The target was a DUF192 domain-containing protein from Bacillota: MKAFINNSEVIISVKRADTFKTRLVGLLDRKSIEPDEGLLLLRCTSIHCFFMKFTIDVVYLSREMEVLYIETVKPWKIGKMVKNCVHVLELQEGAAKKISVGDIIVFNE

The starting design was an 88-residue minibinder: DREERILEALREDGMPEEDLREAAEVMREYGVARFAIRVLAQQLMGRAESPEEVEQIAEGIRENRDEFERAAEENDVEALERLLERVQ

Modelled complex:
Amino acid sequence: MKAFINNSEVIISVKRADTFKTRLVGLLDRKSIEPDEGLLLLRCTSIHCFFMKFTIDVVYLSREMEVLYIETVKPWKIGKMVKNCVHVLELQEGAAKKISVGDIIVFNE
Amino acid sequence: DREERILEALREDGMPEEDLREAAEVMREYGVARFAIRVLAQQLMGRAESPEEVEQIAEGIRENRDEFERAAEENDVEALERLLERVQ
């Protein structure tokens, strides 16, 4: 999938995590994530970075894919509890600087 | 049999059979202890009564990260259980 804001492509390669296994594993078997990569955790309201090997940017999304909150989470830290969060997009550290609270993200094949 | 005990406990807690099959896959691929840590951390945070309690649990886990990492690498479920009792 690709991620768009206002018809502008912001992330080229988004993988979907929509099963128990894919949400549980997440990025834990990775050493890094590329600037043009993302992981969309569907029906995920919180995250933790226990056993993570690198820092990530975390984008919290409403059911309508509106950006509710953005933070950077280091290994062995947990994400903030964000009201109305339904999905989470995980990105390379720094990649979320082109995303703002209130943006609506469109995911397309 | 440690895998089987964990799966049965999850089934008793109401985990759907599809998720149990995926849990078994994760335990085979990544180790029983590594799986158990992830699930138990999520469970502890879900039981917390406040954001402050969630952060306290997370800090306790982080303060013992080397021991958690060693338990995961050695697939040492007993060490994991002792560590989780310490941080609760």
């Amino acid at each position: 999938m690709k991620a768009f804001i206002n018809n502008s492509e912001v992330i080229i390669s988004v993988k979907r995590a929509d099963t128990f296994k894919t949400r549980l594993v997440g990025l834990l078997d990775r050493k890094s994530i590329e600037p043009d990569e993302g992981l969309l955790l569907l029906r995920c309201t919180s995250i933790h970075c226990f056993f993570m090997k690198f820092t990530i940017d975390v984008v919290y999304l409403s059911r309508e894919m509106e950006v509710l909150y953005i933070e950077t989470v280091k290994p062995w830290k947990i994400g903030k509890m964000v009201k109305n969060c339904v999905h989470v997009l995980e990105l390379q550290e720094g990649a979320a600087k082109k995303i703002s609270v209130g943006d609506i993200i469109v995911f397309n094949e | 049999d440690r895998e089987e005990r964990i799966l049965e406990a999850l089934r008793e807690d109401g985990m759907p059979e599809e998720d149990l099959r995926e849990a078994a896959e994760v335990m085979r691929e990544y180790g029983v202890a590594r799986f158990a840590i992830r699930v138990l951390a999520q469970q502890l945070m879900g039981r917390a009564e406040s954001p402050e309690e969630v952060e306290q649990i997370a800090e306790g886990i982080r303060e013992n990260r080397d021991e958690f990492e060693r338990a995961a690498e050695e697939n040492d479920v007993e060490a994991l259980e002792r560590l989780l009792e310490r941080v609760q």

The site had two parts. A helical stretch of the target presented Phe20, Lys21, Leu24 and Val25, while its loops supplied Leu28, Asp29, His48, Phe50, Phe51, Trp76, Lys77 and Ile78. The binder's second helix lay along the helical stretch, its fourth lay against the loops, and its third reached both. Every structure and outcome described here was computed, and none was measured.

The first mutant, M15V+D19M, had a lower predicted affinity than the parent sequence, which at this point was the starting design. The binder's Met15, in a loop, and Asp19, in the second helix, had both rested against the target's Phe20. Valine shortened one side chain and methionine removed the other's charge, but the mutant could not be placed reliably on the target, so neither effect could be traced.

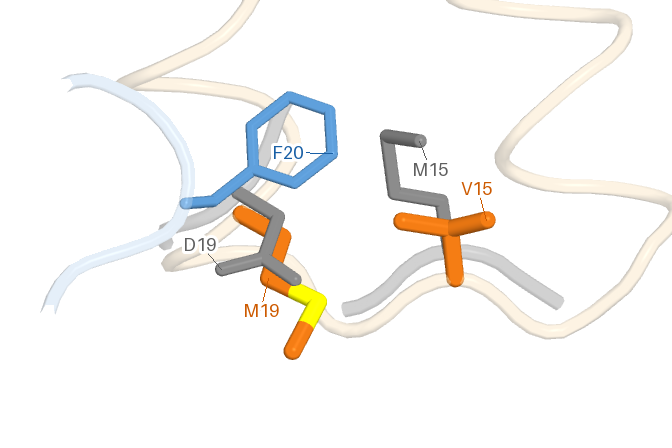
M15V+D19M is shown beside the target's Phe20, with old side chains in gray, new ones in orange and target residues in blue. Throughout, dashed lines are the polar contacts of just the one model drawn; the description keeps to bonds found in a majority of the models.

With D19N+M45L in place, the binder was expected to bind less well. Met45, in its third helix, had lain against the target's His48 and Ile78, and branched leucine may have lacked the reach to do likewise. The loss of charge at binder position 19, shared with the previous mutant, was another possible cause. No dependable model of the complex emerged.

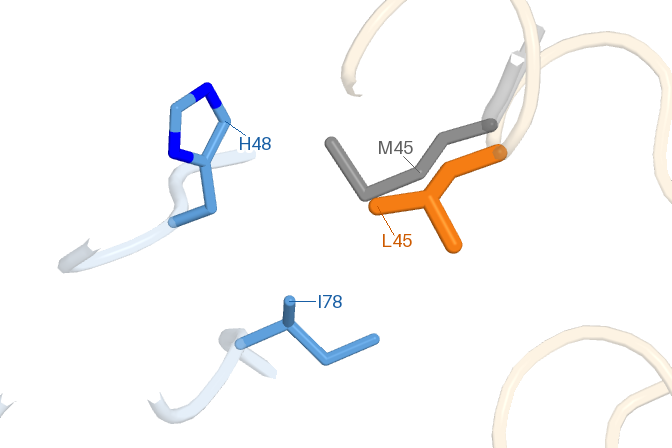
The M45L swap is shown with the target's His48 and Ile78.

Set against the parent sequence, F35L+V54T was about equal in predicted binding. In the binder's third helix, Phe35 had touched the target's Phe20 and Leu24, whereas the smaller leucine reached only Leu24. In the fourth helix, Val54 had grazed the target's Ile78 and Met81, and threonine grazed Ile78 alone. The pair seemed tolerated, but was not carried forward.

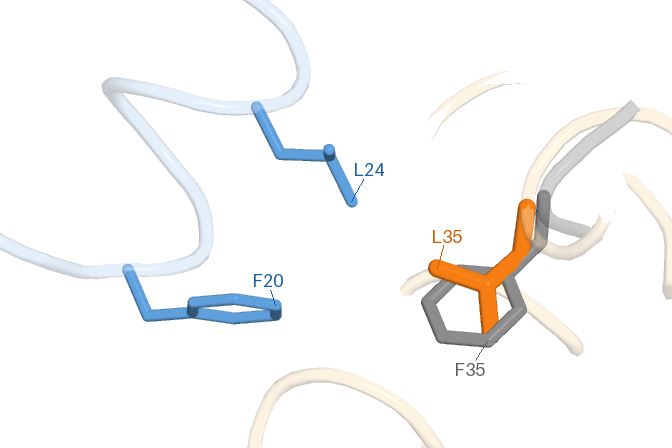
The F35L swap is shown with the target's Phe20 and Leu24.

Making R65E+F68L would probably weaken binding, according to the prediction. Both original residues belonged to the binder's fourth helix and leaned on the target's Trp76. A tryptophan ring can attract a cation and pack against another aromatic ring, and these swaps removed both possibilities together. The mutant's position on the target was left uncertain.

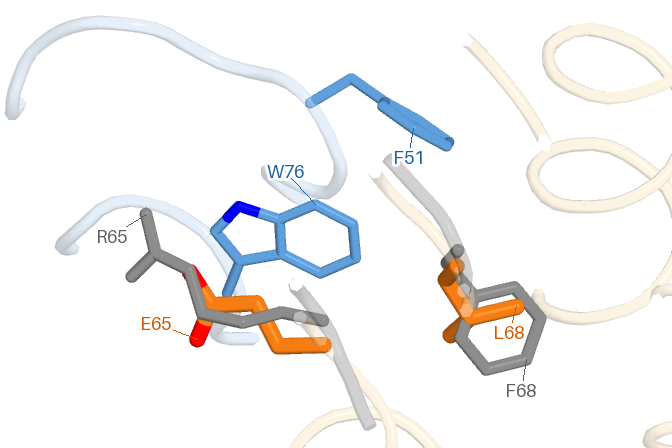
R65E+F68L is shown near the target's Phe51 and Trp76.

The modelled affinity of I61P+R65K was much the same as that of the parent sequence. Proline took over the fourth-helix isoleucine's contacts with the target's Phe50 and Trp76, although it usually strains a helix, and lysine kept a positive side chain against Trp76. Elsewhere, the binder's Arg34 and Arg38 gained the target's Phe51 as its Glu69 left that ring, among other exchanges that may have balanced out. Neither swap was retained.

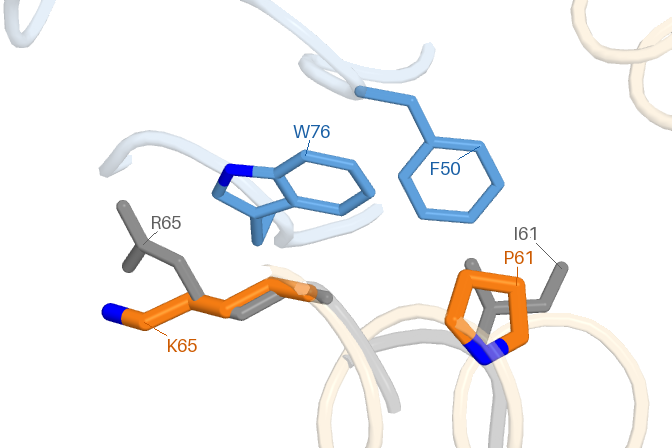
I61P+R65K is shown with the target's Phe50 and Trp76.

With R65F alone, the computed binding was poorer. The binder's arginine had lain against the target's Trp76, and its replacement gave no trustworthy arrangement of the two proteins. Phenylalanine can pair with tryptophan in principle, but the result suggested that this position preferred the flexibility or positive charge that arginine and lysine share.

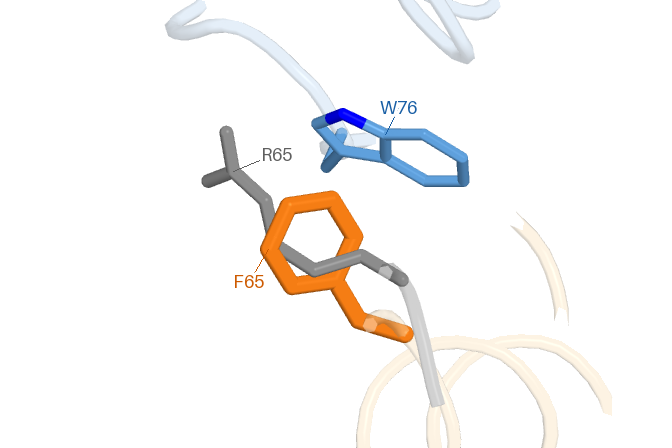
The R65F swap is shown beside the target's Trp76.

Compared with the parent sequence, E29T+I61V was predicted to be the inferior binder. Glu29, in the second helix, had formed a salt bridge with the target's Lys21, which short, neutral threonine could not reproduce. Valine trimmed the side chain that had met the target's Phe50 and Trp76. Since proline had been tolerated at position 61 in another pairing, the salt bridge was a reasonable suspect, but no reliable structure settled the matter.

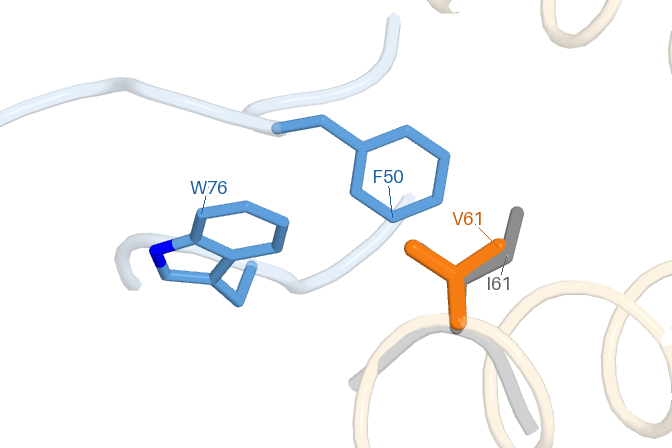
The I61V swap is shown with the target's Phe50 and Trp76.

Introducing F35I+I37V was expected to improve binding, and this mutant became the parent sequence. In the third helix, Ile35 kept the target's Leu24 but gave up Phe20, while Val37 touched the target's Phe51 as isoleucine had. The binder's Arg34 newly met the target's Leu28 and Phe51, and its Val26 reached the target's Val25. Smaller side chains may have let the surfaces settle differently, though neither swap could be credited separately.

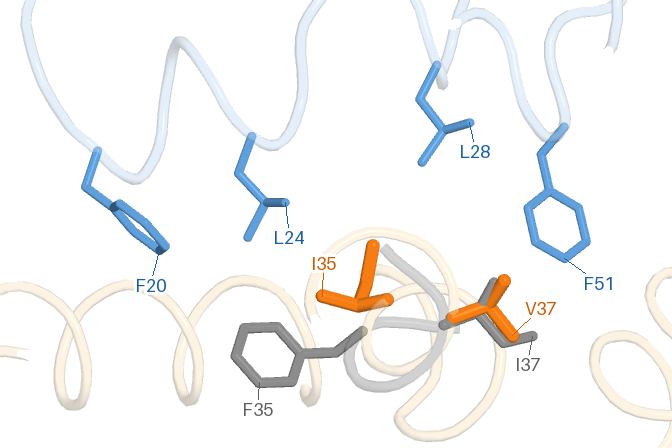
F35I+I37V is shown with the target's Phe20, Leu24, Leu28 and Phe51.

The predicted affinity of E22Y+E69Y fell far below that of the new parent sequence. Glu22, in the second helix, had packed against the target's Phe20 and Lys21 and hydrogen-bonded to their backbone. Glu69, in the fourth, had touched and hydrogen-bonded to the target's Trp76. A carboxylate suits exposed NH groups, and bulky tyrosines were unlikely to reproduce that geometry. No convincing complex was obtained.

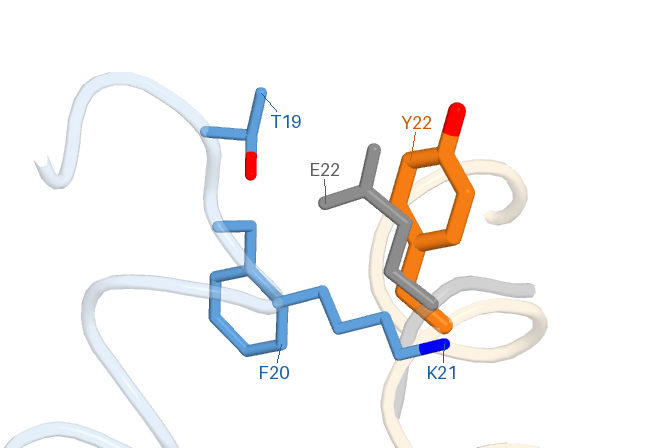
The E22Y swap is shown with the target's Thr19, Phe20 and Lys21.

Carrying A58Y, the binder was modelled as binding more weakly. The alanine in its fourth helix had touched the target's Ile78, and tyrosine extended to Phe50 and Lys77 as well, while the binder's Arg62 lost its contact with Lys77. The wider reach brought no benefit, perhaps because the ring crowded a place where the helix needed to approach closely.

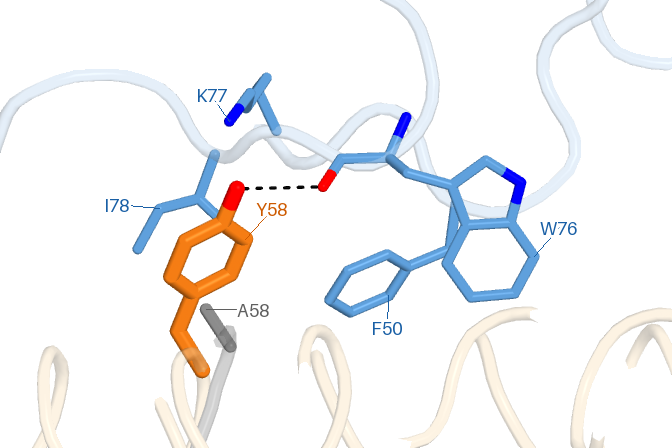
The A58Y swap is shown with the target's Phe50, Trp76, Lys77 and Ile78.

Measured against the parent sequence in prediction only, E22L+A72V was far inferior. Leucine could not make the hydrogen bonds from the binder's Glu22 to the target's backbone, and valine added bulk where Ala72, in the fourth helix, had met the target's Phe51. The binding geometry was unresolved. Both mutants lacking Glu22 had fared very badly, which implicated that residue, although each carried another swap.

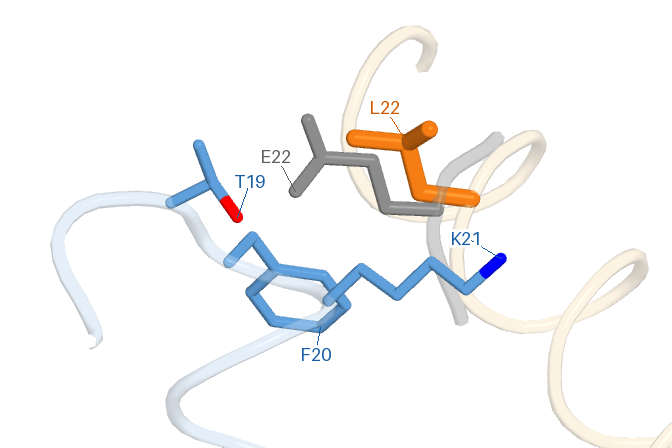
The E22L swap is shown with the target's Thr19, Phe20 and Lys21.

If V39S+F68P were made, binding would be severely compromised, by the computed result. Serine put a small polar group where the third helix's Val39 had touched the target's Leu24. Proline removed the binder's ring from beside the target's Trp76 and may also have distorted the fourth helix. Without a credible model of the complex, these possible costs could not be separated.

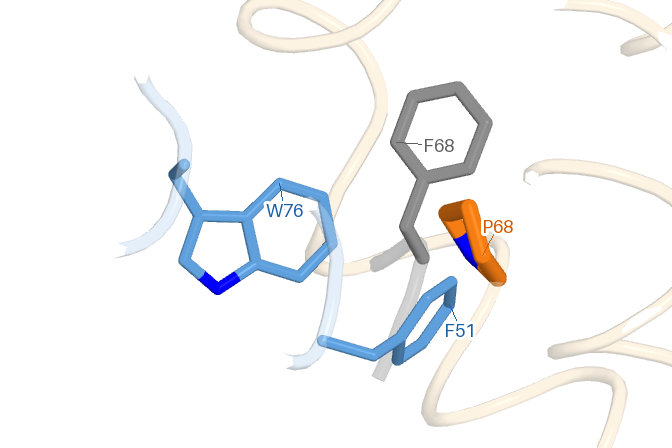
The F68P swap is shown near the target's Phe51 and Trp76.

The R65P mutant had a lower expected affinity than the parent sequence. Proline still touched the target's Trp76, and new contacts appeared, including one from the binder's Pro51 to the target's Met81. However, hydrogen bonds from the binder's Tyr30 to the target's Asp29 and from its Glu69 to Trp76 disappeared. As with phenylalanine, an uncharged side chain seemed a poor substitute at position 65, and helix strain may have added to the cost.

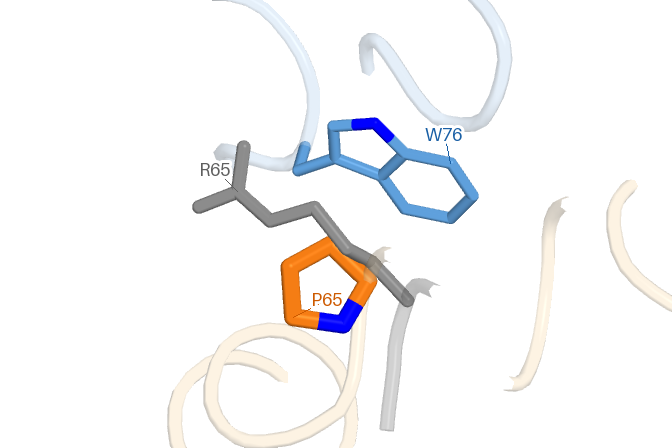
The R65P swap is shown beside the target's Trp76.

With M15Y in place, predicted binding was essentially unchanged, and the parent sequence stood. Tyrosine lay against the target's Phe20 as methionine had, and the binder's Leu10 joined it, while its Val39 and Gln42 lost the target's Leu24 and His48, respectively. This loop position evidently had room for a ring but gained nothing overall from it.

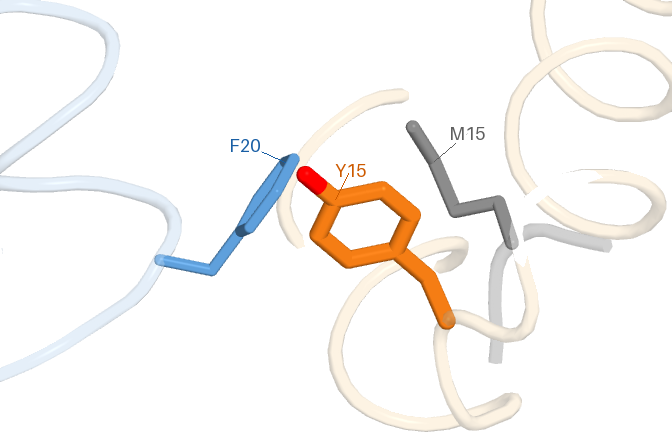
The M15Y swap is shown beside the target's Phe20.

E55D and the parent sequence were hard to tell apart in modelled binding. Both acidic side chains, in the fourth helix, only brushed the target's Ile78, so shortening one probably mattered little. The binder's Met45 lost its contact with the target's His48 at no evident cost. The swap was set aside.

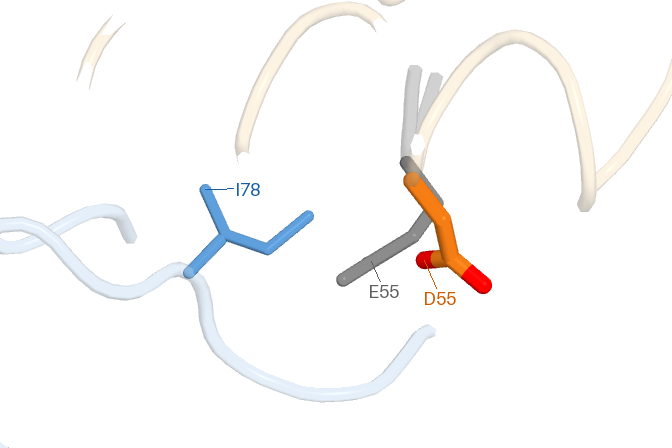
The E55D swap is shown beside the target's Ile78.

Making V39L+A41M was predicted to strengthen binding, and both swaps entered the parent sequence. In the third helix, Leu39 reached the target's Phe20 as well as Leu24, and Met41 added the target's His48 to the Phe50 contact made by alanine. The binder's Met45 also gained the target's Ile47. Longer nonpolar side chains plausibly filled spare room, outweighing the loss of the binder's Tyr30 and Glu69 hydrogen bonds and its Gln42 contact, but their separate contributions were unknown.

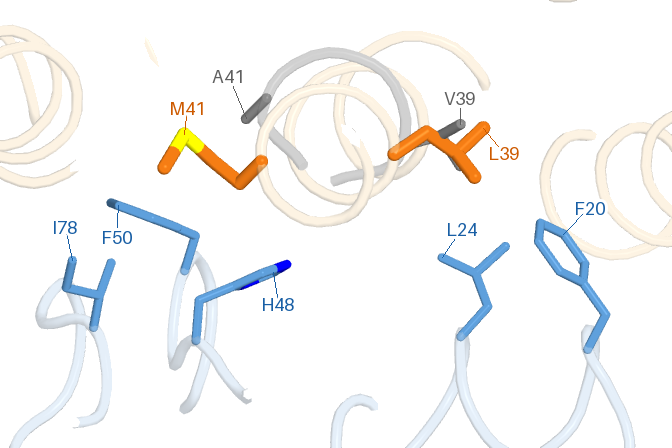
V39L+A41M is shown with the target's Phe20, Leu24, His48, Phe50 and Ile78.

The I35F mutant had a far higher predicted affinity than the parent sequence, and was kept. Isoleucine had touched only the target's Leu24, whereas the restored phenylalanine spanned Leu24 and Phe20. The binder's Ala23 regained Phe20, its Glu25 packed against the target's Lys21, and its Glu29 recovered the salt bridge to that lysine. Its Val26 and Leu39 lost Leu24, and its Arg38 lost the target's Phe51. The ring probably helped seat the target's helix, though earlier mutants had managed without it, so its value may have depended on its new neighbours.

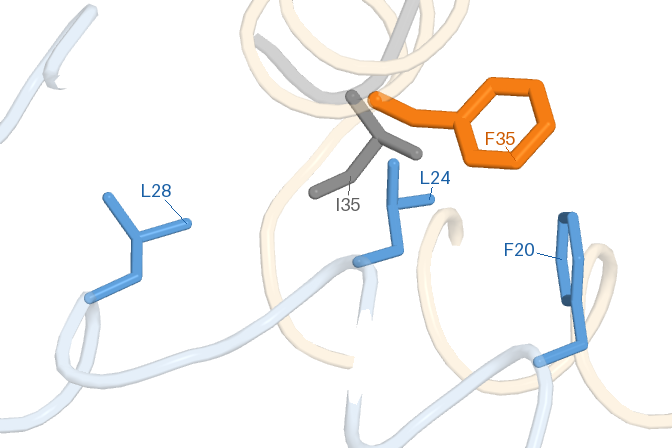
The I35F swap is shown with the target's Phe20, Leu24 and Leu28.

That mutant was the best design overall. It differed from the start by I37V+V39L+A41M, was predicted to bind far better, and had a confidently modelled interface.

Its sequence was: DREERILEALREDGMPEEDLREAAEVMREYGVARFAVRLLMQQLMGRAESPEEVEQIAEGIRENRDEFERAAEENDVEALERLLERVQ

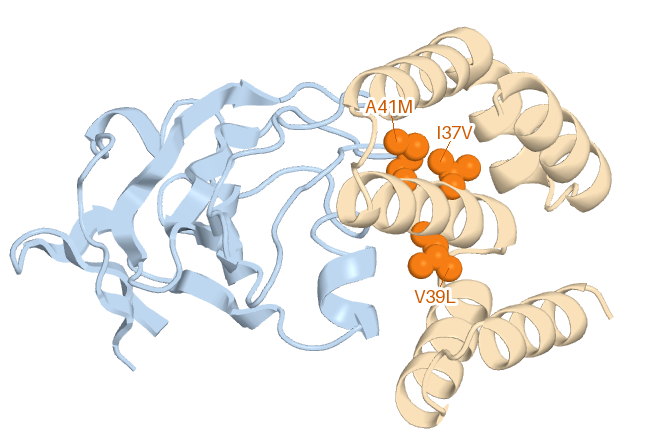
The final complex is shown with the target in pale blue, the binder in pale orange and side chains that differ from the start as orange spheres.

Taken together, the predictions favored a nonpolar third helix on the binder, with Phe35 and Leu39 against the target's Phe20 region, Val37 against Phe50 and Phe51, and long, flexible methionines at 41 and 45 around His48. Of these, only Phe35 was tested by a single swap. The binder's Arg38, never varied, hydrogen-bonded to the target's backbone at Leu24, Val25 and Phe50 in the final model. Along the second helix, the preferred designs kept acidic residues: Asp19, Glu22 for the backbone of the target's Phe20 and Lys21, and Glu25 and Glu29 for the lysine's charge.

On the fourth helix, the predictions favored small Ala58 near the target's Ile78, and a long cation at 65 with Phe68 beside the target's Trp76. Binder positions 15, 54 and 55 tolerated some change. They argued against a bulky ring at 58, against phenylalanine or proline at 65 and, on the evidence of paired swaps, against giving up Glu22 or Phe68.